A phenylalanine on a helix of an ABM domain-containing protein from Dermatophilaceae lay within the site covered by this nanobody, amid small nonpolar residues and several acidic ones. All structures and binding effects described here were inferred by computation, and none was observed in an experiment.

Target sequence: MTSFYAEFTAAAGREDDCARLVADYTQATRAEEGCVVFEPYVERDRPRRYFIYEVYEDDQAFADHVASPHGVQFNEQLGDVIEEDASRLKFLDRPPLND

Starting nanobody (VHH): EVQLQASGGGLVQAGGSLRLSCAASGRTSEDGAMAWFRQAPGKEREFVTAILLGPNIKSYTDSVKGRFTISRDNAKNTVYLEMNSLKPEDTAVYYCATLRDFRGANFKDPDAYDYWGQGTQVTVSS

Predicted starting complex, target first:
């Protein structure tokens, strides 16, 4: 499984545009056969700050997501409505657990 | 600016193996990708494989899955393509290319790539 989170901050005055992009992206991404988890959140005390937890079945499924028409479109449009140049991706591994 | 040098091609019989190298000079981005494309005579340049550099995530076209392996040597800024169980249909000029940022680009599309190597010939005889 390929796990990561994405972070970005909606630009002031662009909050509704950013929310619409994320909602549409969520629907399209959850329809991918290889998408296991796609859960967007905003920070409680900073609701322009997005955190999206994502899990794909494997590295190929993630790569296919990135290259998909909706993936390319989202990342192109996102840059116009956030403070950052692009979403920041942080890839995750499970730590050893004693259970 | 990035300059790419591909090497390691040659003539091999079907079922054989080759290892290609693509050395990058200049700065690559951890947000970027390095890829191999190939072009047979009279055909369009086609995607073979890529590695998304930061996450070390690999993608393969269906016809090479299980036979080809892409890998990266971060210390030398070099990407390798190990080709096993070669078939005559694998005969082509193999090109390496680099893409600055895979977010918002179709990394399987040659038009998305910023820099290209000269290519190295792979010929698989039956």
């Amino acid at each position: 499984m390929t796990s990561f989170y994405a972070e970005f901050t909606a630009a002031a005055g662009r909050e509704d545009d950013c929310a619409r992009l994320v909602a549409d992206y969520t629907q399209a991404t959850r329809a991918e056969e290889g998408c296991v988890v796609f859960e967007p959140y905003v920070e409680r005390d900073r609701p322009r700050r997005y955190f999206i937890y994502e899990v794909y079945e494997d590295d190929q499924a993630f790569a296919d997501h990135v290259a998909s028409p909706h993936g390319v479109q989202f990342n192109e449009q996102l840059g116009d409505v956030i403070e950052e140049d692009a979403s920041r991706l942080k890839f995750l591994d499970r730590p050893p657990l004693n259970d | 600016e990035v300059q790419l040098q591909a090497s390691g091609g040659g003539l091999v019989q079907a079922g054989g193996s080759l290892r290609l190298s693509c050395a990058a000079s200049g700065r690559t981005s951890e947000d970027g990708a390095m890829a191999w494309f190939r072009q047979a005579p009279g055909k369009e340049r086609e995607f073979v494989t890529a590695i998304l550099l930061g996450p070390n995530i690999k993608s393969y076209t269906d016809s090479v899955k299980g036979r080809f392996t892409i890998s990266r040597d971060n210390a030398k800024n070099t990407v390798y393509l190990e080709m096993n169980s070669l078939k005559p249909e694998d005969t082509a000029v193999y090109y390496c290319a680099t893409l600055r940022d895979f977010r918002g680009a179709n990394f399987k599309d040659p038009d998305a790539y910023d820099y290209w190597g000269q290519g190295t010939q792979v010929t698989v005889s039956s």

Numbering runs sequentially along each chain and follows no antibody scheme. In the starting model, that phenylalanine, target F62, met L52 and I57 of the binder's CDR2. I57 also reached target D59 and shared target F91 with binder P55, while binder S59, Y60 and K65 gathered around target Q60. In CDR3, R103 engaged target N75 and S87, F107 rested on target A63, V66 and A67, and K108 formed a salt bridge with target D64.

Each candidate was made from the best design so far, called the baseline, and compared with it. All substitutions were in the binder.

## Candidate 1: K108R

With K108R in CDR3, the modelled interface improved. Arginine kept the lysine's salt bridge with target D64 and also packed against that residue. Its broad, flat guanidinium group probably offered more contact surface for the same charge. R108 entered the baseline.

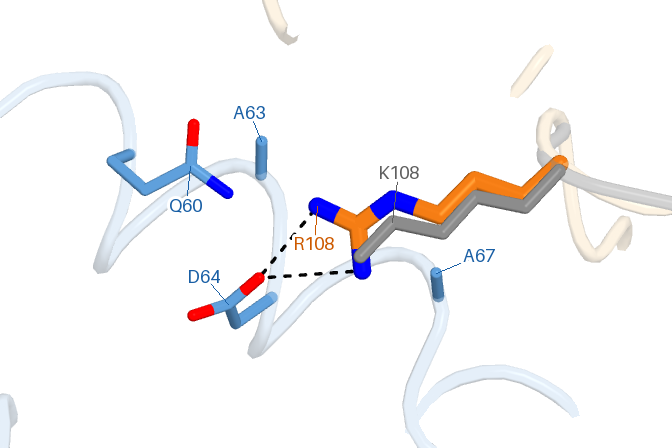
K108R, with the old side chain in gray, the new one in orange, and target Q60, A63, D64 and A67 in blue. Only one of the repeated predictions is pictured each time, with dashes for its possible hydrogen bonds; some don't hold up in repeat predictions, and the text doesn't count them.

## Candidate 2: F107W

F107W was predicted to impair binding severely. The phenylalanine had covered A63, V66 and A67 on the target helix, whereas tryptophan retained only A63. The larger indole may have been unable to settle on this patch of small side chains. A hydrogen bond gained between binder S59 and target Q60 did not compensate, and F107 stayed.

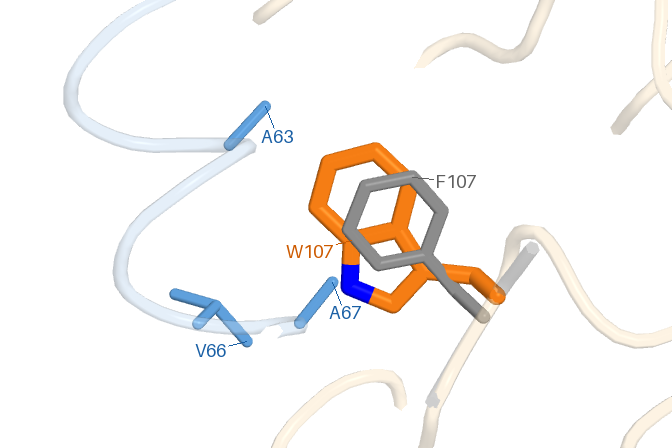
F107W beside target A63, V66 and A67.

## Candidate 3: G104K+N106D

The CDR3 pair G104K+N106D was inferior by the score and was dropped. Glycine had grazed target V72, N75 and E76; lysine brushed E76, D85 and A86 without forming a salt bridge. Position 106 remained marginally in touch with target A67 and V72. Binder R103 gained a backbone hydrogen bond to target N75, but binder F102 left target L89. Neither substitution could be singled out.

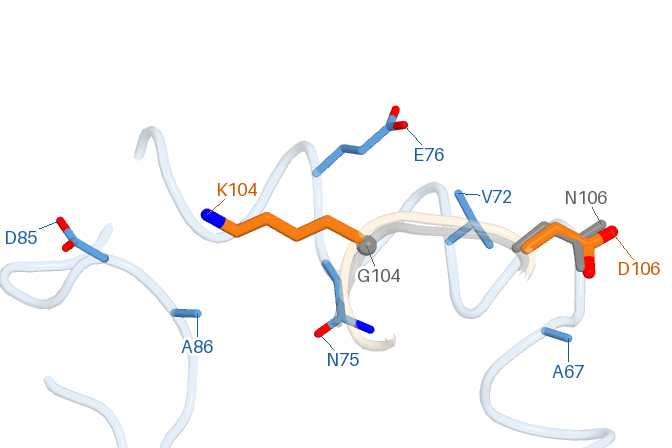
G104K+N106D among target A67, V72, N75, E76, D85 and A86.

## Candidate 4: R108S

R108S made the nanobody far less likely to bind, by the model. Short, neutral serine had no stable target contact, so both the packing and the salt bridge with target D64 disappeared, the likeliest cause. Binder F102 also lost target L89. Although binder S59 and Y60 gained hydrogen bonds to target Q60, the baseline stood.

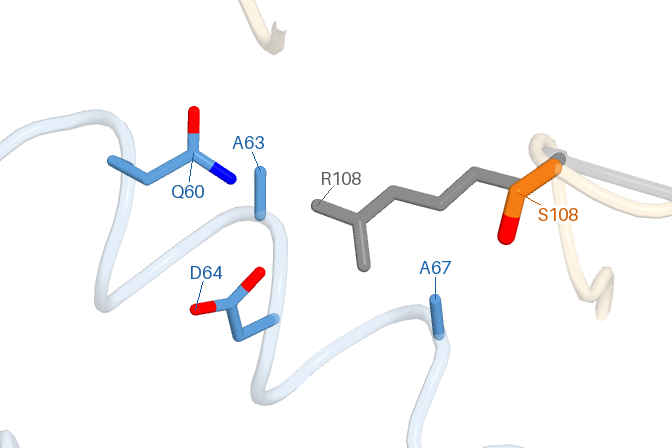
R108S near target Q60, A63, D64 and A67.

## Candidate 5: N106E

The modelled interface deteriorated sharply with N106E. Asparagine had only skimmed target A67 and V72, and the longer glutamate packed against A67, so the contacts alone did not explain the decline. One possibility was the cost of stripping water from a carboxylate beside a nonpolar residue. N106 was retained.

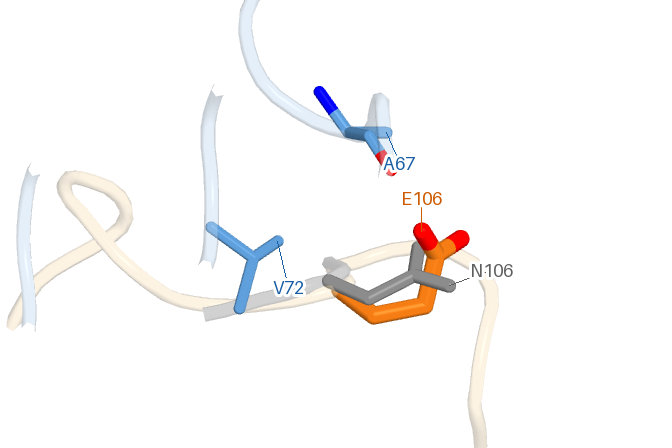
N106E with target A67 and V72.

## Candidate 6: G104L+R108S

By the score, G104L+R108S was far inferior and was discarded. Leucine, like glycine, made only glancing contact with target N75 and E76. Serine gave up target D64 and merely grazed A67. Binder F102 again left target L89, while binder S59, Y60 and K65 engaged target Q60. Since R108S alone had caused a large decline, the leucine's effect remained unclear.

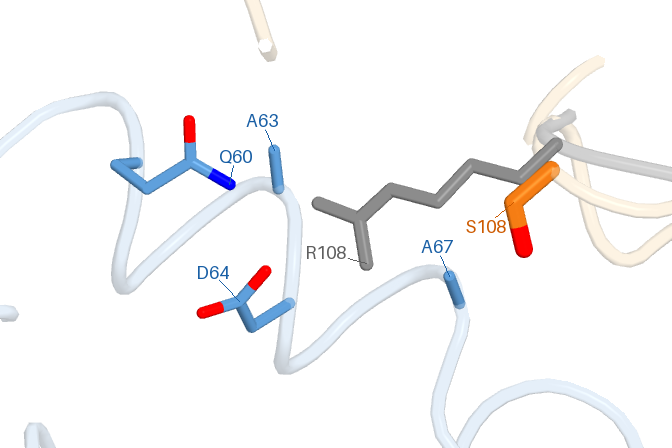
R108S from this pair, with target Q60, A63, D64 and A67.

## Candidate 7: D101R+F102Y

D101R+F102Y, in CDR3, was predicted to improve binding. The aspartate had lacked a stable contact, while arginine came lightly against target D85 and A86, plausibly a better charge match for that acidic loop. The ring at 102 moved from target L89 onto F62 and V66, and binder R103 added a hydrogen bond to target S87. Both substitutions were carried forward, their separate contributions unknown.

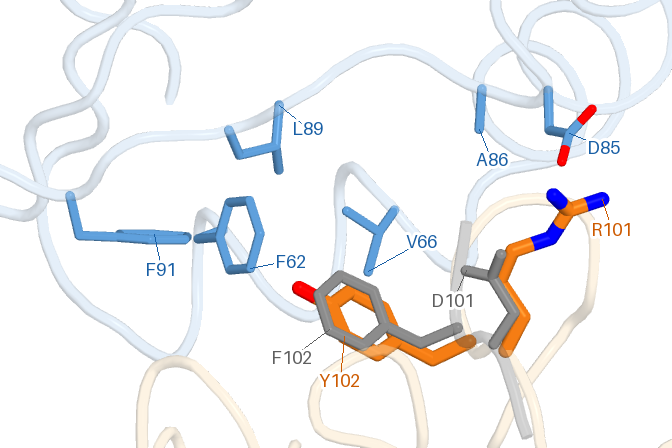
D101R+F102Y with target F62, V66, D85, A86, L89 and F91.

## Candidate 8: Y102D

With Y102D, the model rated binding much less likely. The tyrosine's packing against target F62 and V66 gave way to a faint contact with S87, and the pose shifted. Binder R103 lost its hold on target N75 and S87, although binder L52 gained target F91 and binder R108 gained target A67. A small, charged side chain apparently could not replace a ring on this hydrophobic surface, and Y102 stayed.

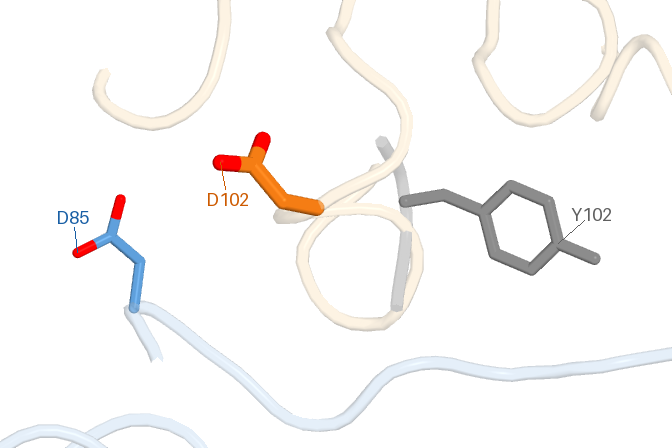
Y102D and target D85, with the old binder laid onto the new pose.

## Candidate 9: T28I+G104F

T28I+G104F proved superior by the score and became the baseline. Where glycine had hardly reached the target, phenylalanine lay against N75, E76 and A86, and neighbouring binder R103 gained a backbone hydrogen bond to N75. Position 28, in CDR1, had no stable contact before or after. The contacts pointed to the new ring, though no candidate separated the two substitutions.

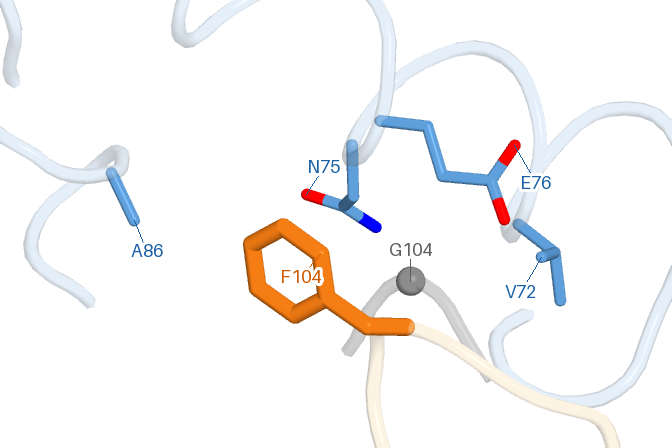
G104F beside target V72, N75, E76 and A86.

## Candidate 10: L52G

A large loss of binding was predicted for L52G in CDR2. Leucine had rested against target F62; with glycine, the nanobody could not be placed reliably, leaving no new contacts to interpret. Removing the side chain may have opened a hydrophobic gap or loosened the loop. The baseline kept L52.

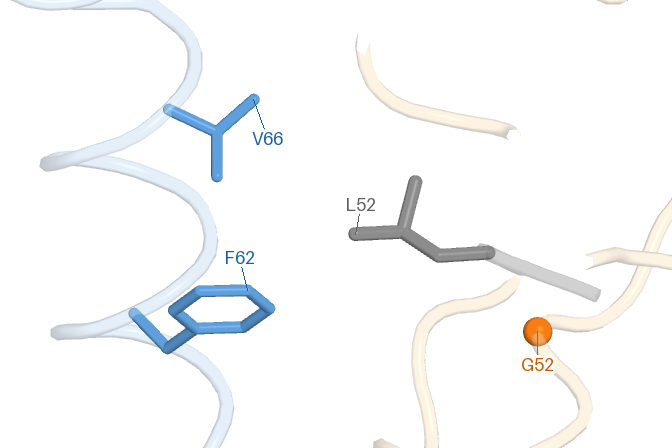
L52G with target F62 and V66.

## Candidate 11: F107L

F107L caused the modelled interface to deteriorate greatly and was set aside. Leucine lost target V66 and only brushed A63 and A67. Binder R108 also stopped packing against target D64, while binder S59 and Y60 gained hydrogen bonds to target Q60. Together with F107W, this suggested that the patch suited phenylalanine's particular size and shape, and that hydrophobicity was not enough.

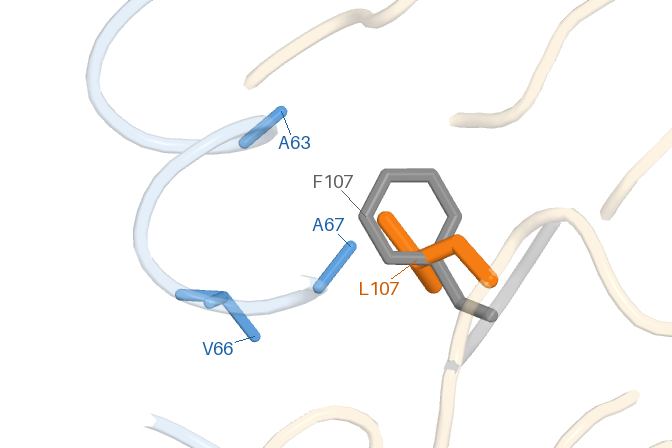
F107L facing target A63, V66 and A67.

## Candidate 12: I57F+Y102R

The I57F+Y102R candidate was far less likely to bind, by the model, and was not kept. F57 preserved the isoleucine's contacts with target D59, F62 and F91 and added T2, but in a different pose. R102 surrendered the tyrosine's packing on target F62 and V66 and found no stable partner. This echoed Y102D, although the bulkier residue at 57 may also have contributed.

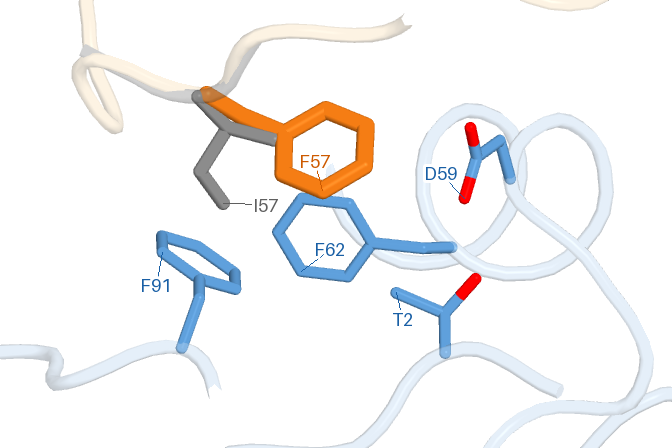
I57F with target T2, D59, F62 and F91, the old binder laid onto the new pose.

## Candidate 13: P55F+R101K

P55F+R101K was predicted to impair binding, leaving the baseline unchanged. Phenylalanine met target F91 just as proline had. R101 by now formed a salt bridge with target D85 in the baseline, and lysine did not maintain it, perhaps because of its shorter reach. Binder L52 and Y102 also lost target F62, and binder F107 lost target V66. Either substitution could have caused this wider loosening.

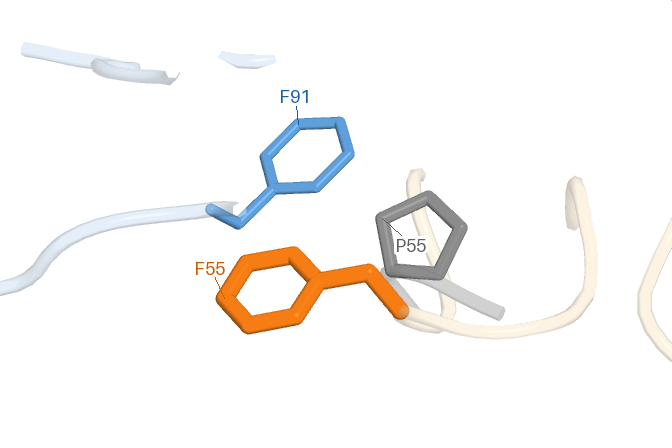
P55F next to target F91.

## Candidate 14: N106S

N106S came out inferior by the score and was not adopted. Serine skimmed target A67 and V72 just as asparagine had, so the contacts offered no explanation. Asparagine may have helped to shape CDR3, which would also fit the declines in candidates carrying aspartate or glutamate here.

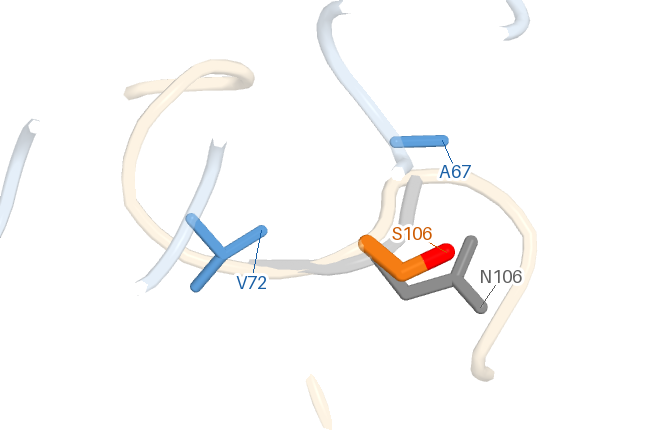
N106S near target A67 and V72.

## Candidate 15: F104I+R108F

Under F104I+R108F, the modelled interface deteriorated badly. Isoleucine held target N75 but lost E76 and A86, while F108 exchanged the salt bridge with target D64 for packing on A67. Binder Y102 lost target F62, and binder S59 and Y60 gained hydrogen bonds to target Q60. Reduced coverage and the missing charge were both plausible causes, and neither substitution was kept.

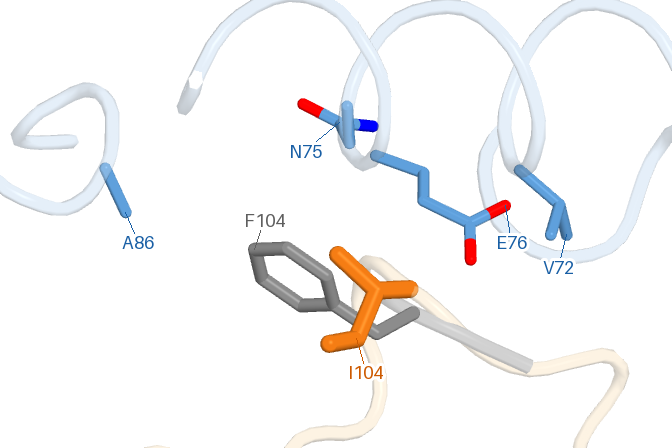
F104I beside target V72, N75, E76 and A86.

## Candidate 16: R101D+F104H

The score placed R101D+F104H far below the baseline, which stood. Aspartate removed the salt bridge with target D85 and may have been repelled by it. Histidine, smaller and more polar than phenylalanine, kept target N75 but not E76 or A86. Binder R103 also lost a hydrogen bond to target S87. The decline could not be divided between the substitutions.

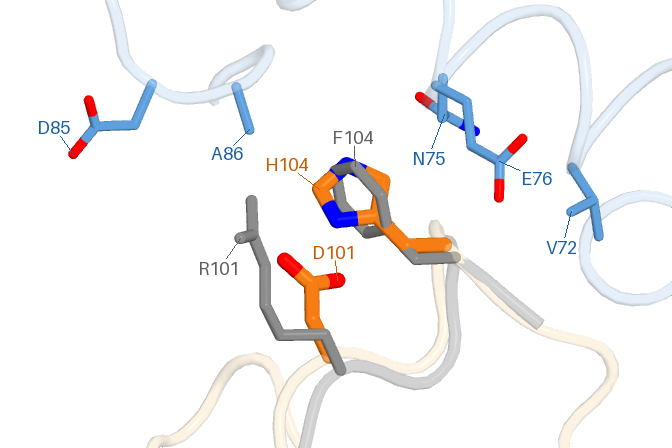
R101D+F104H with target V72, N75, E76, D85 and A86.

## Candidate 17: D31N+R108L

D31N+R108L left the nanobody less likely to bind, by the model, and was dropped. Position 31, in CDR1, had no stable target contact in either form. Leucine packed against target A67 in place of the arginine's pairing with D64, and binder S59 and Y60 again gained hydrogen bonds to target Q60. As in the other replacements of R108, the lost salt bridge was a likely cost.

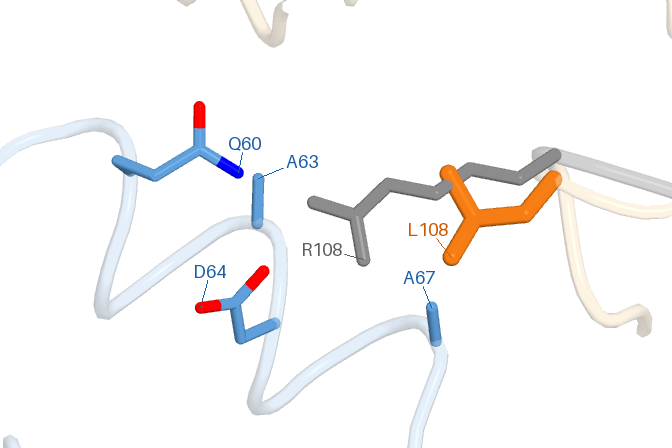
R108L near target Q60, A63, D64 and A67.

## The resulting design

The best design was candidate 9, which carried T28I+D101R+F102Y+G104F+K108R relative to the start. It was far superior to the starting nanobody by the score, and its interface was predicted with confidence.

Final sequence: EVQLQASGGGLVQAGGSLRLSCAASGRISEDGAMAWFRQAPGKEREFVTAILLGPNIKSYTDSVKGRFTISRDNAKNTVYLEMNSLKPEDTAVYYCATLRRYRFANFRDPDAYDYWGQGTQVTVSS

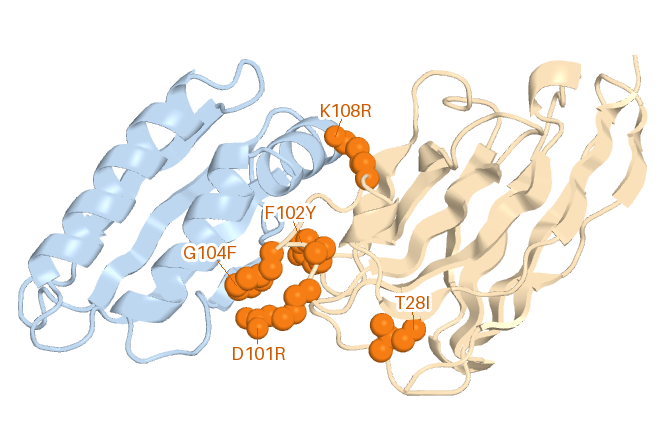
The whole final complex, with the target in pale blue, the binder in pale orange, and side chains that differ from the start as orange spheres.

The predictions favored a hydrophobic core flanked by positive charges. In the core, binder L52, P55 and I57 together covered target F62 and F91, and the aromatic Y102 lay on target F62 and V66. Phenylalanine was preferred at binder 107, over target A63, V66 and A67, and gave the broadest packing at binder 104, against target N75, E76 and A86. Around these, binder R101 and R108 paired with target D85 and D64 respectively, while binder R103 hydrogen-bonded to target N75 and S87 and rested against L89.

The predictions argued against removing the side chain at binder 52, putting a charge at 102, resizing F107, replacing N106, or giving up arginine at 101 or 108. Extra hydrogen bonds to target Q60 never made up for a weakened core or a lost salt bridge in the model.